# Nanobody substitutions against a Pseudodesulfovibrio Hpt domain

The target, an Hpt domain-containing protein from Pseudodesulfovibrio: MTRDLFDDKQFLASIAYDDELAVELIDAFLEDAPRRVRDLDAALEAGRAETAAKLSHSLKGMCGVVRSDSLSRLALEMEYAGREGRLDALREKFVRFTDALDQVAGLMTAFKREH

The starting nanobody: QVQLQESGGGLVMTGGSLRLSCAVSGRTLSTSGVAWFRQAPGKEREFVSGMRLSTGSTYSADSVKDRFTISRDKTKNTVYLQMNSLKPEDTAVYYCAAGILLFSLMEGRLGAGSYWGQGTQVTVSS

Predicted starting complex, target first:
């Protein structure tokens, strides 16, 4: 459950237990992800399904680097919904994505305090 | 676009109470948290209290957690800060902020993905 949101053990293993790199990647994620979410929100408001799919694809990659299975799955679903032009479905998944993202940010903040 | 408007500031005596309001308007779908900050003259802006909108979970700075309570009225799209047992050191301009990542706001990440009100003055006199 929580591990699906942010698997800190898998994340550390993926970067050879380099604590300094882990903090740098988390800082980059916490800086960049909100920007992509804002852009995606704007694309959805404008009805730009292809742009929303591209932004979802970018979010999927970012979430994979930090080992969030839940965010990666939601971003993939958002990407496919965008490619199919299903904007109502994408917006529903987007709301769930932003809620999960904030929970992930909390886990990452706790992780940084311990490392 | 998210727009934030604070109100409820003013002059109050030590030991008194005030309730600040933050009216949130515009698109809020990407916003995941709302927080109050304050800045006293000559000091850095500091986190006071915040709420994650999806769960209603609240977080407060240790210096105020027994005296200040954050709450919201979903029907008015408004977030409140109830401030009790006010002290002169609570004197500051209070700001409402909204952000996609509440925990980033709490750490002082004031960049992309955050929105700010113009502030309301709270003055606590002896």
């Amino acid at each position: 459950m929580t591990r699906d949101l942010f698997d800190d053990k898998q994340f550390l293993a993926s970067i050879a237990y380099d604590d300094e790199l882990a903090v740098e990647l988390i800082d980059a994620f916490l800086e960049d992800a909100p920007r992509r979410v804002r852009d995606l929100d704007a694309a959805l408001e404008a009805g730009r399904a292809e742009t929303a799919a591209k932004l979802s694809h970018s979010l999927k990659g970012m979430c994979g680097v930090v080992r969030s299975d839940s965010l990666s799955r939601l971003a993939l679903e958002m990407e496919y919904a965008g490619r199919e032009g299903r904007l109502d479905a994408l917006r529903e998944k987007f709301v769930r994505f932003t809620d999960a993202l904030d929970q992930v940010a909390g886990l990452m903040t706790a992780f940084k305090r311990e490392h | 676009q998210v727009q934030l408007q604070e109100s409820g500031g003013g002059l109050v005596m030590t030991g008194g109470s005030l309730r600040l309001s933050c009216a949130v308007s515009g698109r809020t779908l990407s916003t995941s948290g709302v927080a109050w900050f304050r800045q006293a003259p000559g000091k850095e802006r500091e986190f006071v209290s915040g709420m994650r909108l999806s769960t209603g979970s609240t977080y407060s700075a240790d210096s105020v957690k027994d005296r200040f309570t954050i709450s919201r009225d979903k029907t008015k799209n408004t977030v409140y800060l109830q401030m009790n047992s006010l002290k002169p050191e609570d004197t500051a301009v209070y700001y409402c902020a909204a952000g996609i990542l509440l925990f980033s706001l709490m750490e002082g990440r004031l960049g992309a993905g955050s929105y700010w009100g113009q502030g309301t003055q709270v003055t606590v006199s002896s």

The site is a helical surface where the target's nonpolar Leu30, Pro34, Val37, Phe94, Leu101 and Ala105 lie among Arg38, Thr98 and the acidic Asp41, Glu45, Asp99 and Asp102. Numbering runs sequentially along each chain, without an antibody scheme. All structures and outcomes are computed rather than measured. Each variant is built on, and compared with, the best design so far, called the incumbent.

## Ser54Asp/Ser104Gly

Introducing Ser54Asp/Ser104Gly is predicted to lower binding. In CDR2, Ser54 hydrogen-bonds to target Asp99, while Ser104 in CDR3 only grazes target Leu30. The variant has no reliable docking arrangement. Repulsion between the aspartates is plausible, though glycine could also loosen CDR3.

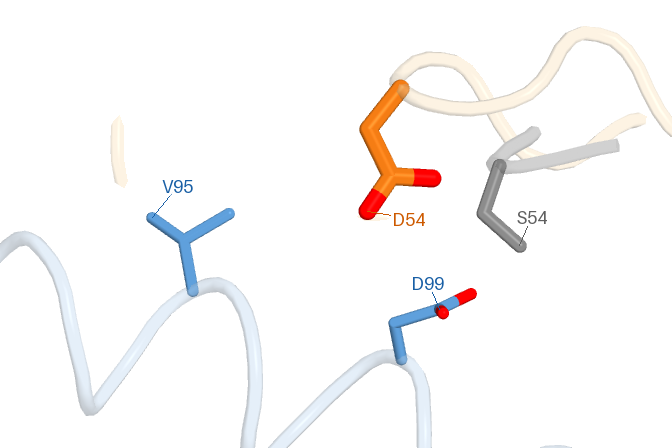
Ser54Asp beside target Val95 and Asp99, with the old side chain gray, the new one orange and target residues blue. Here and below, any dashes link polar atoms that lie close in one sampled model; the description keeps to bonds found in a majority of the models.

## Leu101Phe/Leu102His/Tyr115Phe

Predicted affinity for the Leu101Phe/Leu102His/Tyr115Phe variant goes down. In CDR3, Leu101 rests against target Leu30, Pro34, Leu101 and Ala105, the Leu102 backbone hydrogen-bonds to target Asp102, and Tyr115 hydrogen-bonds to target Arg38. No dependable pose emerges, perhaps because a ring crowds position 101 or position 115 loses its hydroxyl.

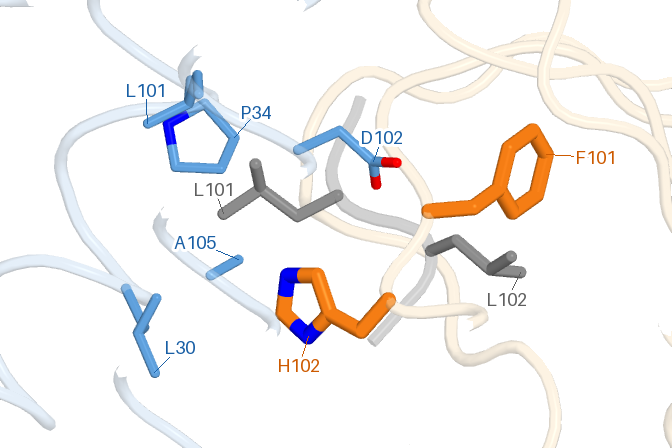
Leu101Phe/Leu102His with target Leu30, Pro34, Leu101, Asp102 and Ala105.

## Arg27Asn/Leu102Lys

The expectation is that Arg27Asn/Leu102Lys weakens binding. Arg27 in CDR1 forms salt bridges with target Asp41 and Glu45, which neutral asparagine cannot make. The variant's placement is uncertain, and the lysine at binder position 102 may share responsibility.

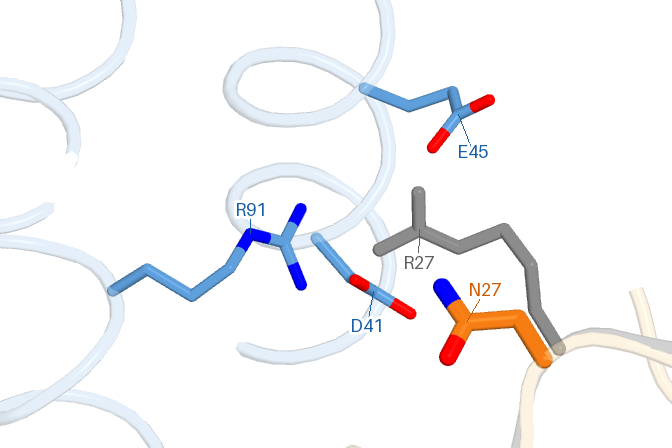
Arg27Asn laid onto the earlier pose, near target Asp41, Glu45 and Arg91.

## Ile100Leu/Glu107Phe

Ile100Leu/Glu107Phe, within CDR3, disfavors binding in the model. Ile100 lies against target Pro34, Val37 and Arg38, and Glu107 against target Thr109. Leucine keeps the hydrophobicity but branches differently, while phenylalanine replaces a charge with a ring. Without a trustworthy pose, the cause stays open.

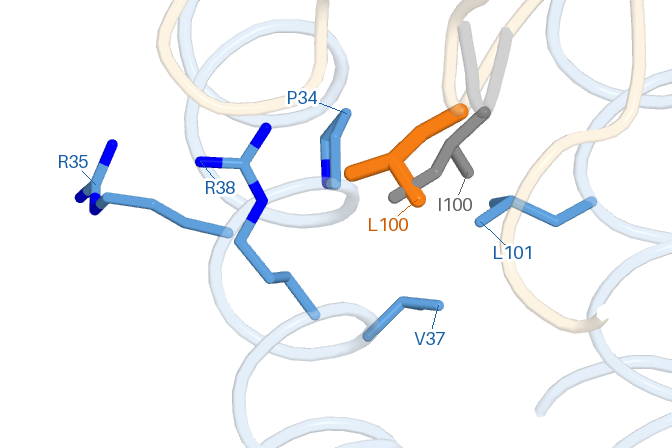
Ile100Leu laid onto the earlier pose, near target Pro34, Arg35, Val37, Arg38 and Leu101.

## Ser32Gln/Gly111Ser/Gly113Asn

With Ser32Gln/Gly111Ser/Gly113Asn, predicted binding goes up. In CDR1, the longer Gln32 keeps serine's contact with target Asp102 and reaches target Thr98 with a hydrogen bond. In CDR3, Asn113 leans on target Arg38, which glycine only brushed, and position 111 makes no lasting contact either way. The added reach may explain the gain, and this variant becomes the incumbent.

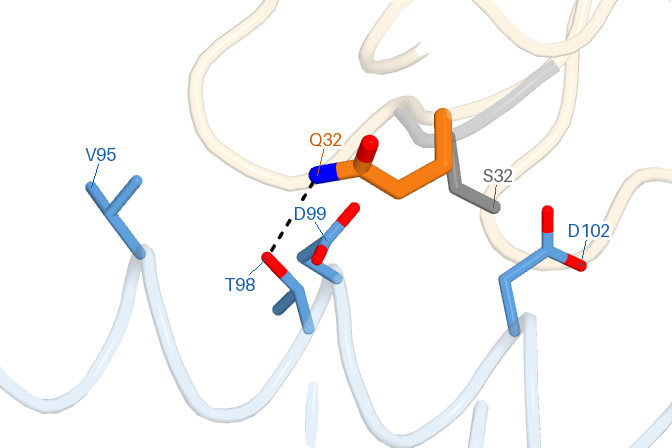
Ser32Gln with target Val95, Thr98, Asp99 and Asp102.

## Gln32Ala/Leu102Gly

The Gln32Ala/Leu102Gly variant is predicted to bind far worse. Alanine cannot supply Gln32's hydrogen bond to target Thr98. Glycine could still make the backbone bond to target Asp102, but may leave the loop too flexible. The model finds no convincing complex.

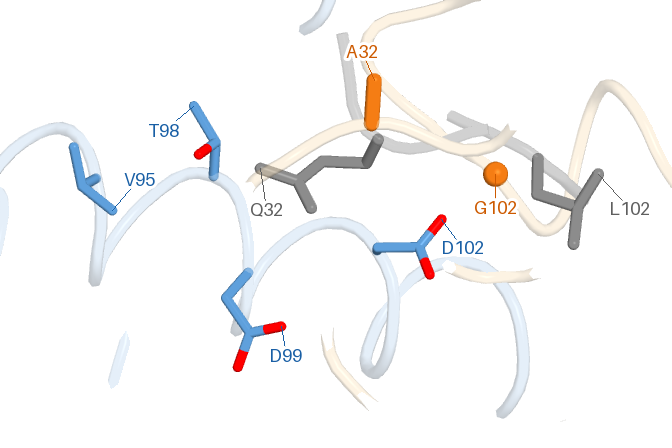
Gln32Ala/Leu102Gly with target Val95, Thr98, Asp99 and Asp102.

## Ser54Asp/Arg109Ala

Introducing Ser54Asp/Arg109Ala is expected to lower binding sharply. An acid again replaces the serine facing target Asp99, and CDR3 gives up Arg109, which pairs with target Asp27 and touches target Leu30. Either could account for the lack of a reliable pose.

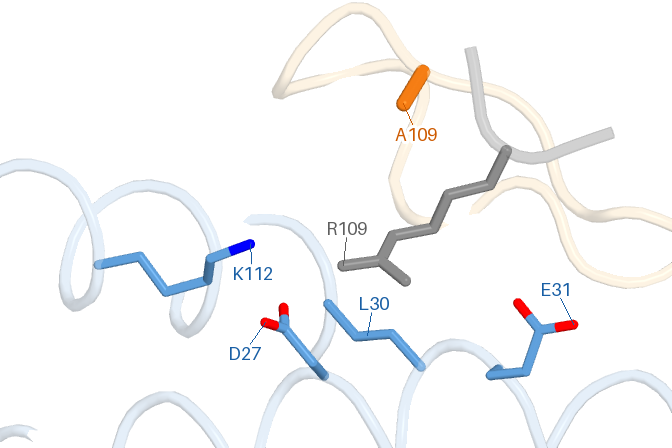
Arg109Ala laid onto the earlier pose, near target Asp27, Leu30, Glu31 and Lys112.

## Leu29Asp/Phe103Trp

Predicted affinity for the Leu29Asp/Phe103Trp variant goes up greatly. In CDR3, Phe103 contacts target Ala105 and Gly106, whereas Trp103 covers target Leu30 and Ala105 and bonds to target Asp102 through its backbone. Binder Ile100 also gains target Thr98. In CDR1, Leu29's contacts with target Asp41 and Phe94 give way to Asp29 skimming target Val95. The binder may be seating better overall, and this variant becomes the incumbent.

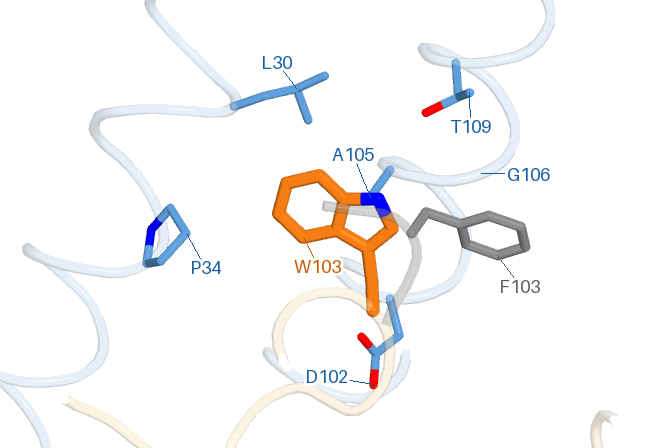
Phe103Trp with target Leu30, Pro34, Asp102, Ala105, Gly106 and Thr109.

## Thr55His/Leu101Lys/Ala112Tyr

The prediction is that Thr55His/Leu101Lys/Ala112Tyr weakens binding severely. Thr55 in CDR2 touches target Asp99, and Ala112 has no stable partner. Binder Leu101 nestles among target Pro34, Val37, Thr98, Leu101 and Asp102. Burying a charge in that largely nonpolar spot is a likely cost, but no credible pose is available to check it.

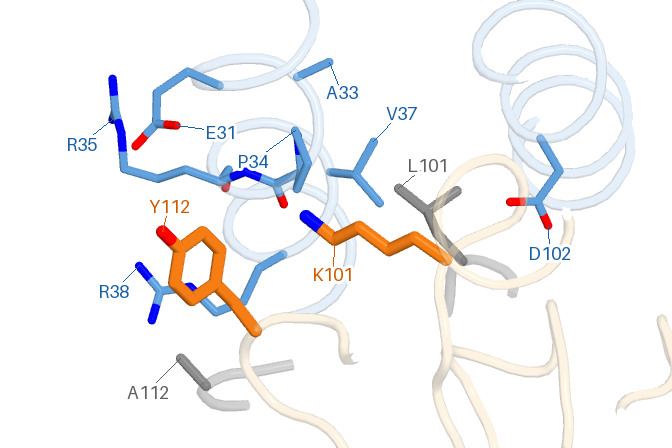
Leu101Lys/Ala112Tyr laid onto the earlier pose, near target Glu31, Pro34, Arg35, Val37, Arg38 and Asp102.

## Arg52Lys/Thr55Leu/Ile100Leu

Arg52Lys/Thr55Leu/Ile100Leu strongly disfavors binding in the model. In CDR2, Lys52 keeps arginine's salt bridges to target Asp99 and Asp102 but loses its hydrogen bond to target Thr98, and Leu55 still touches Asp99. Leu100 trades target Thr98 for Arg38, and binder Ser30 leaves target Phe94. Preserving charge and hydrophobicity appears insufficient, perhaps because the hold on Thr98 matters.

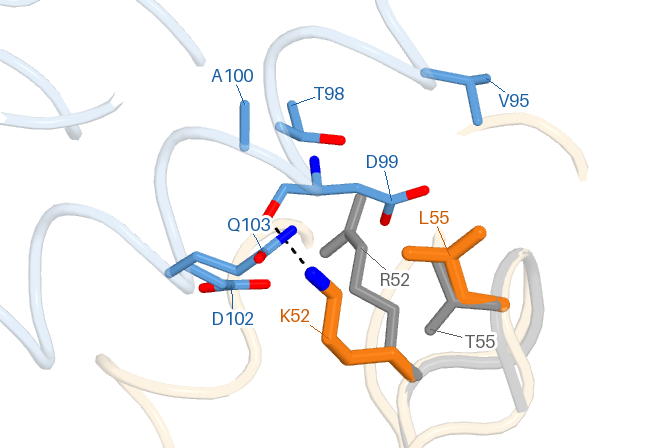
Arg52Lys/Thr55Leu with target Val95, Thr98, Asp99, Asp102 and Gln103.

## Ser54Thr/Ile100Thr

With Ser54Thr/Ile100Thr, predicted binding falls steeply. Thr54 retains the hydrogen bond to target Asp99. Thr100 keeps target Val37 and Thr98 while exchanging Asp41 for Phe94. Binder Trp103 and Asn113 even gain contacts, so the contacts do not explain the drop. A polar hydroxyl may be costly in isoleucine's place.

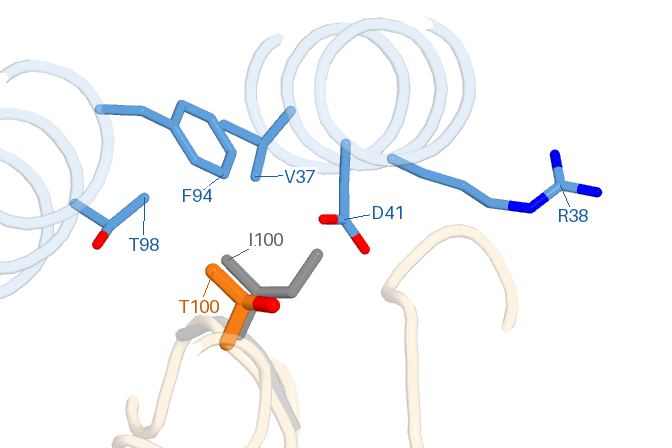
Ile100Thr with target Val37, Arg38, Asp41, Phe94 and Thr98.

## Trp103Phe/Asn113Gly

The Trp103Phe/Asn113Gly variant is predicted to bind better. Both substitutions restore starting residues. Phe103 keeps tryptophan's contacts and backbone bond while adding packing against target Pro34 and Asp102. Gly113 only brushes target Arg38, and binder Leu101 loses target Asp102. Neither Trp103 nor Asn113 is therefore needed to hold the earlier gains. This variant becomes the incumbent, retaining Asp29, Gln32 and Ser111.

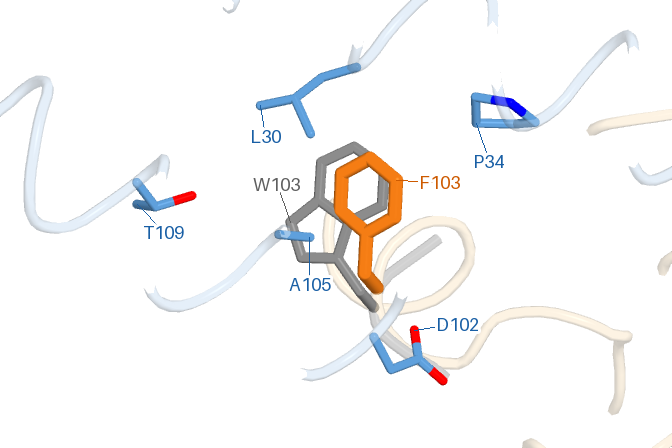
Trp103Phe with target Leu30, Pro34, Asp102, Ala105 and Thr109.

## Ile100Ser/Leu101Tyr

Introducing Ile100Ser/Leu101Tyr is predicted to lower binding greatly. Together, the original residues cover target Pro34, Val37, Asp41, Phe94, Thr98 and Leu101. Serine probably underfills its space while tyrosine may overfill the next, and no settled pose results.

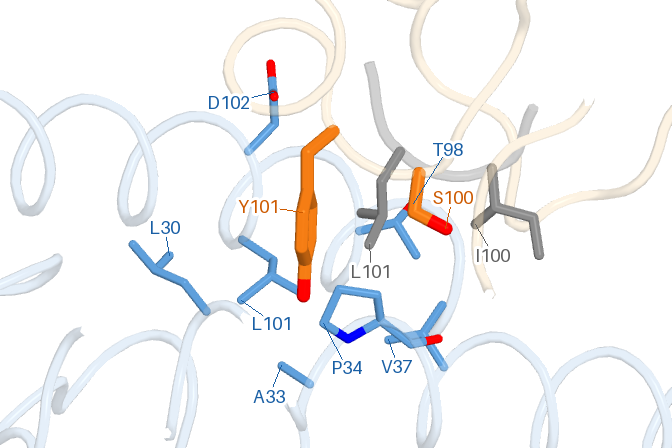
Ile100Ser/Leu101Tyr with target Leu30, Pro34, Val37, Thr98, Leu101 and Asp102.

## Ser30Arg/Arg52Thr

Predicted affinity for the Ser30Arg/Arg52Thr variant goes far down. In CDR1, Ser30 hydrogen-bonds to target Asp41 and touches target Phe94. Arg30 instead forms salt bridges with target Asp41 and Glu45 but approaches the like-charged target Arg91. Thr52 merely touches target Asp102, without arginine's salt bridges or bond to target Thr98. The new ion pairs apparently fail to offset the losses.

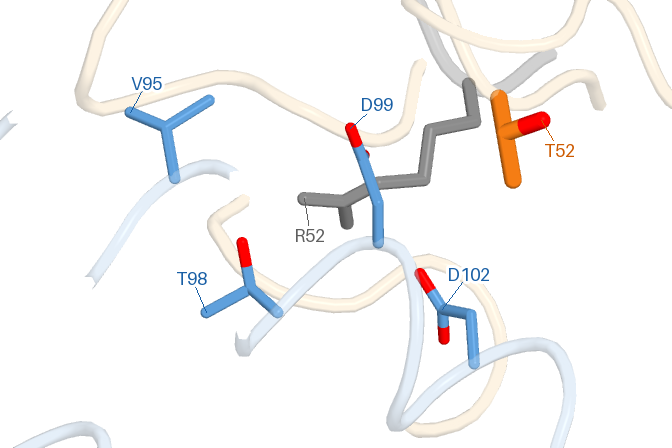
Arg52Thr with target Val95, Thr98, Asp99 and Asp102.

## Arg52Thr/Leu102His

The expectation is that Arg52Thr/Leu102His weakens binding sharply. Threonine again removes the charge facing target Asp99 and Asp102, and this time no reliable pose remains. Histidine need not break the backbone bond at binder position 102, but may disturb the loop presenting it.

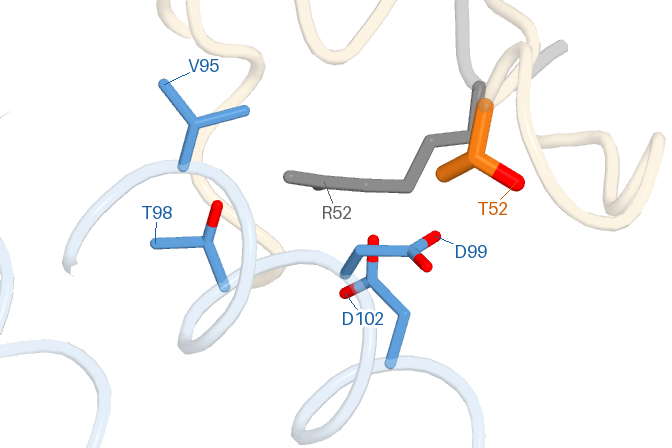
Arg52Thr with target Val95, Thr98, Asp99 and Asp102.

## Arg52Lys/Ser54Val/Leu101Gly

Arg52Lys/Ser54Val/Leu101Gly strongly disfavors binding in the model. The binder shifts, leaving Lys52 without a steady partner. Val54 cannot replace serine's hydrogen bond to target Asp99, and Gly101 only skims target Asp102 where leucine filled the nonpolar patch. Binder Asp29 gains a salt bridge to target Arg91, apparently too little to compensate.

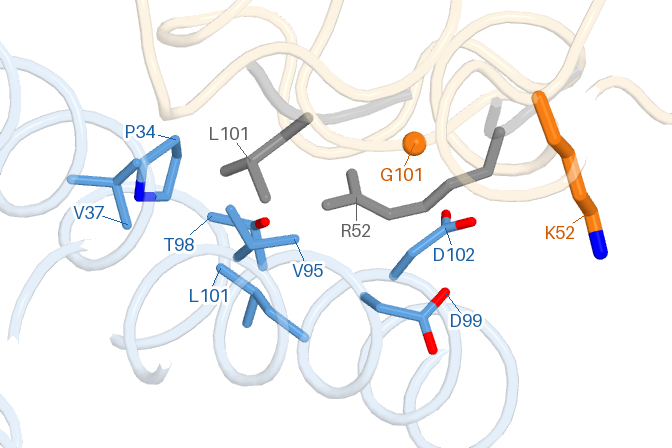
Arg52Lys/Leu101Gly with target Pro34, Val37, Val95, Thr98, Asp99, Leu101 and Asp102.

## The resulting design

The best design carries Leu29Asp/Ser32Gln/Gly111Ser: QVQLQESGGGLVMTGGSLRLSCAVSGRTDSTQGVAWFRQAPGKEREFVSGMRLSTGSTYSADSVKDRFTISRDKTKNTVYLQMNSLKPEDTAVYYCAAGILLFSLMEGRLSAGSYWGQGTQVTVSS

Its interface is modelled with confidence, and its predicted binding is far better than the start's. No variant isolates any of the three substitutions. Gln32 now touches target Val95, while Asp29 and Ser111 make no notable contact, so any benefit from them may be indirect.

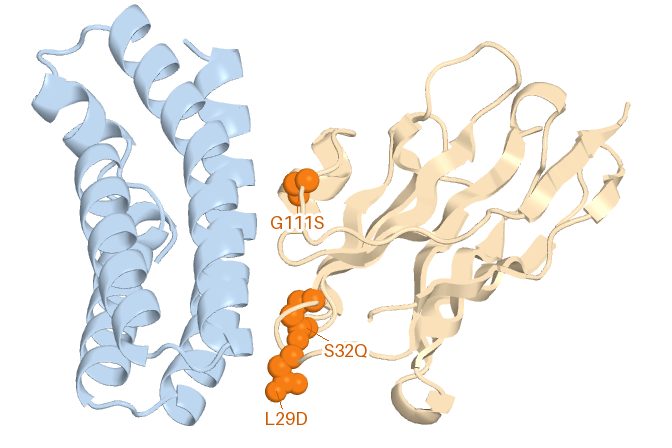
The final complex, with the target pale blue, the binder pale orange and side chains that differ from the start as orange spheres.

## What this target wants

The predictions favor a hydrophobic CDR3 tip. Binder Ile100 and Leu101 provide aliphatic cover around target Pro34, Val37, Phe94, Thr98 and Leu101, and Phe103 lays a ring over target Leu30, Pro34 and Ala105. The backbones of binder Leu102 and Phe103 hydrogen-bond to target Asp102.

At the acidic edge, the predictions favor binder Arg52, which spans target Thr98, Asp99 and Asp102, along with small hydroxyl side chains: Ser54 and Thr55 at target Asp99, and Ser30 at target Asp41.

They argue against an acid at binder position 54, lysine or threonine at 52, leucine or polar residues at 100, rings, lysine or glycine at 101, and replacing Leu102. These substitutions always come in combinations, so the warnings rest on recurring patterns rather than isolated effects.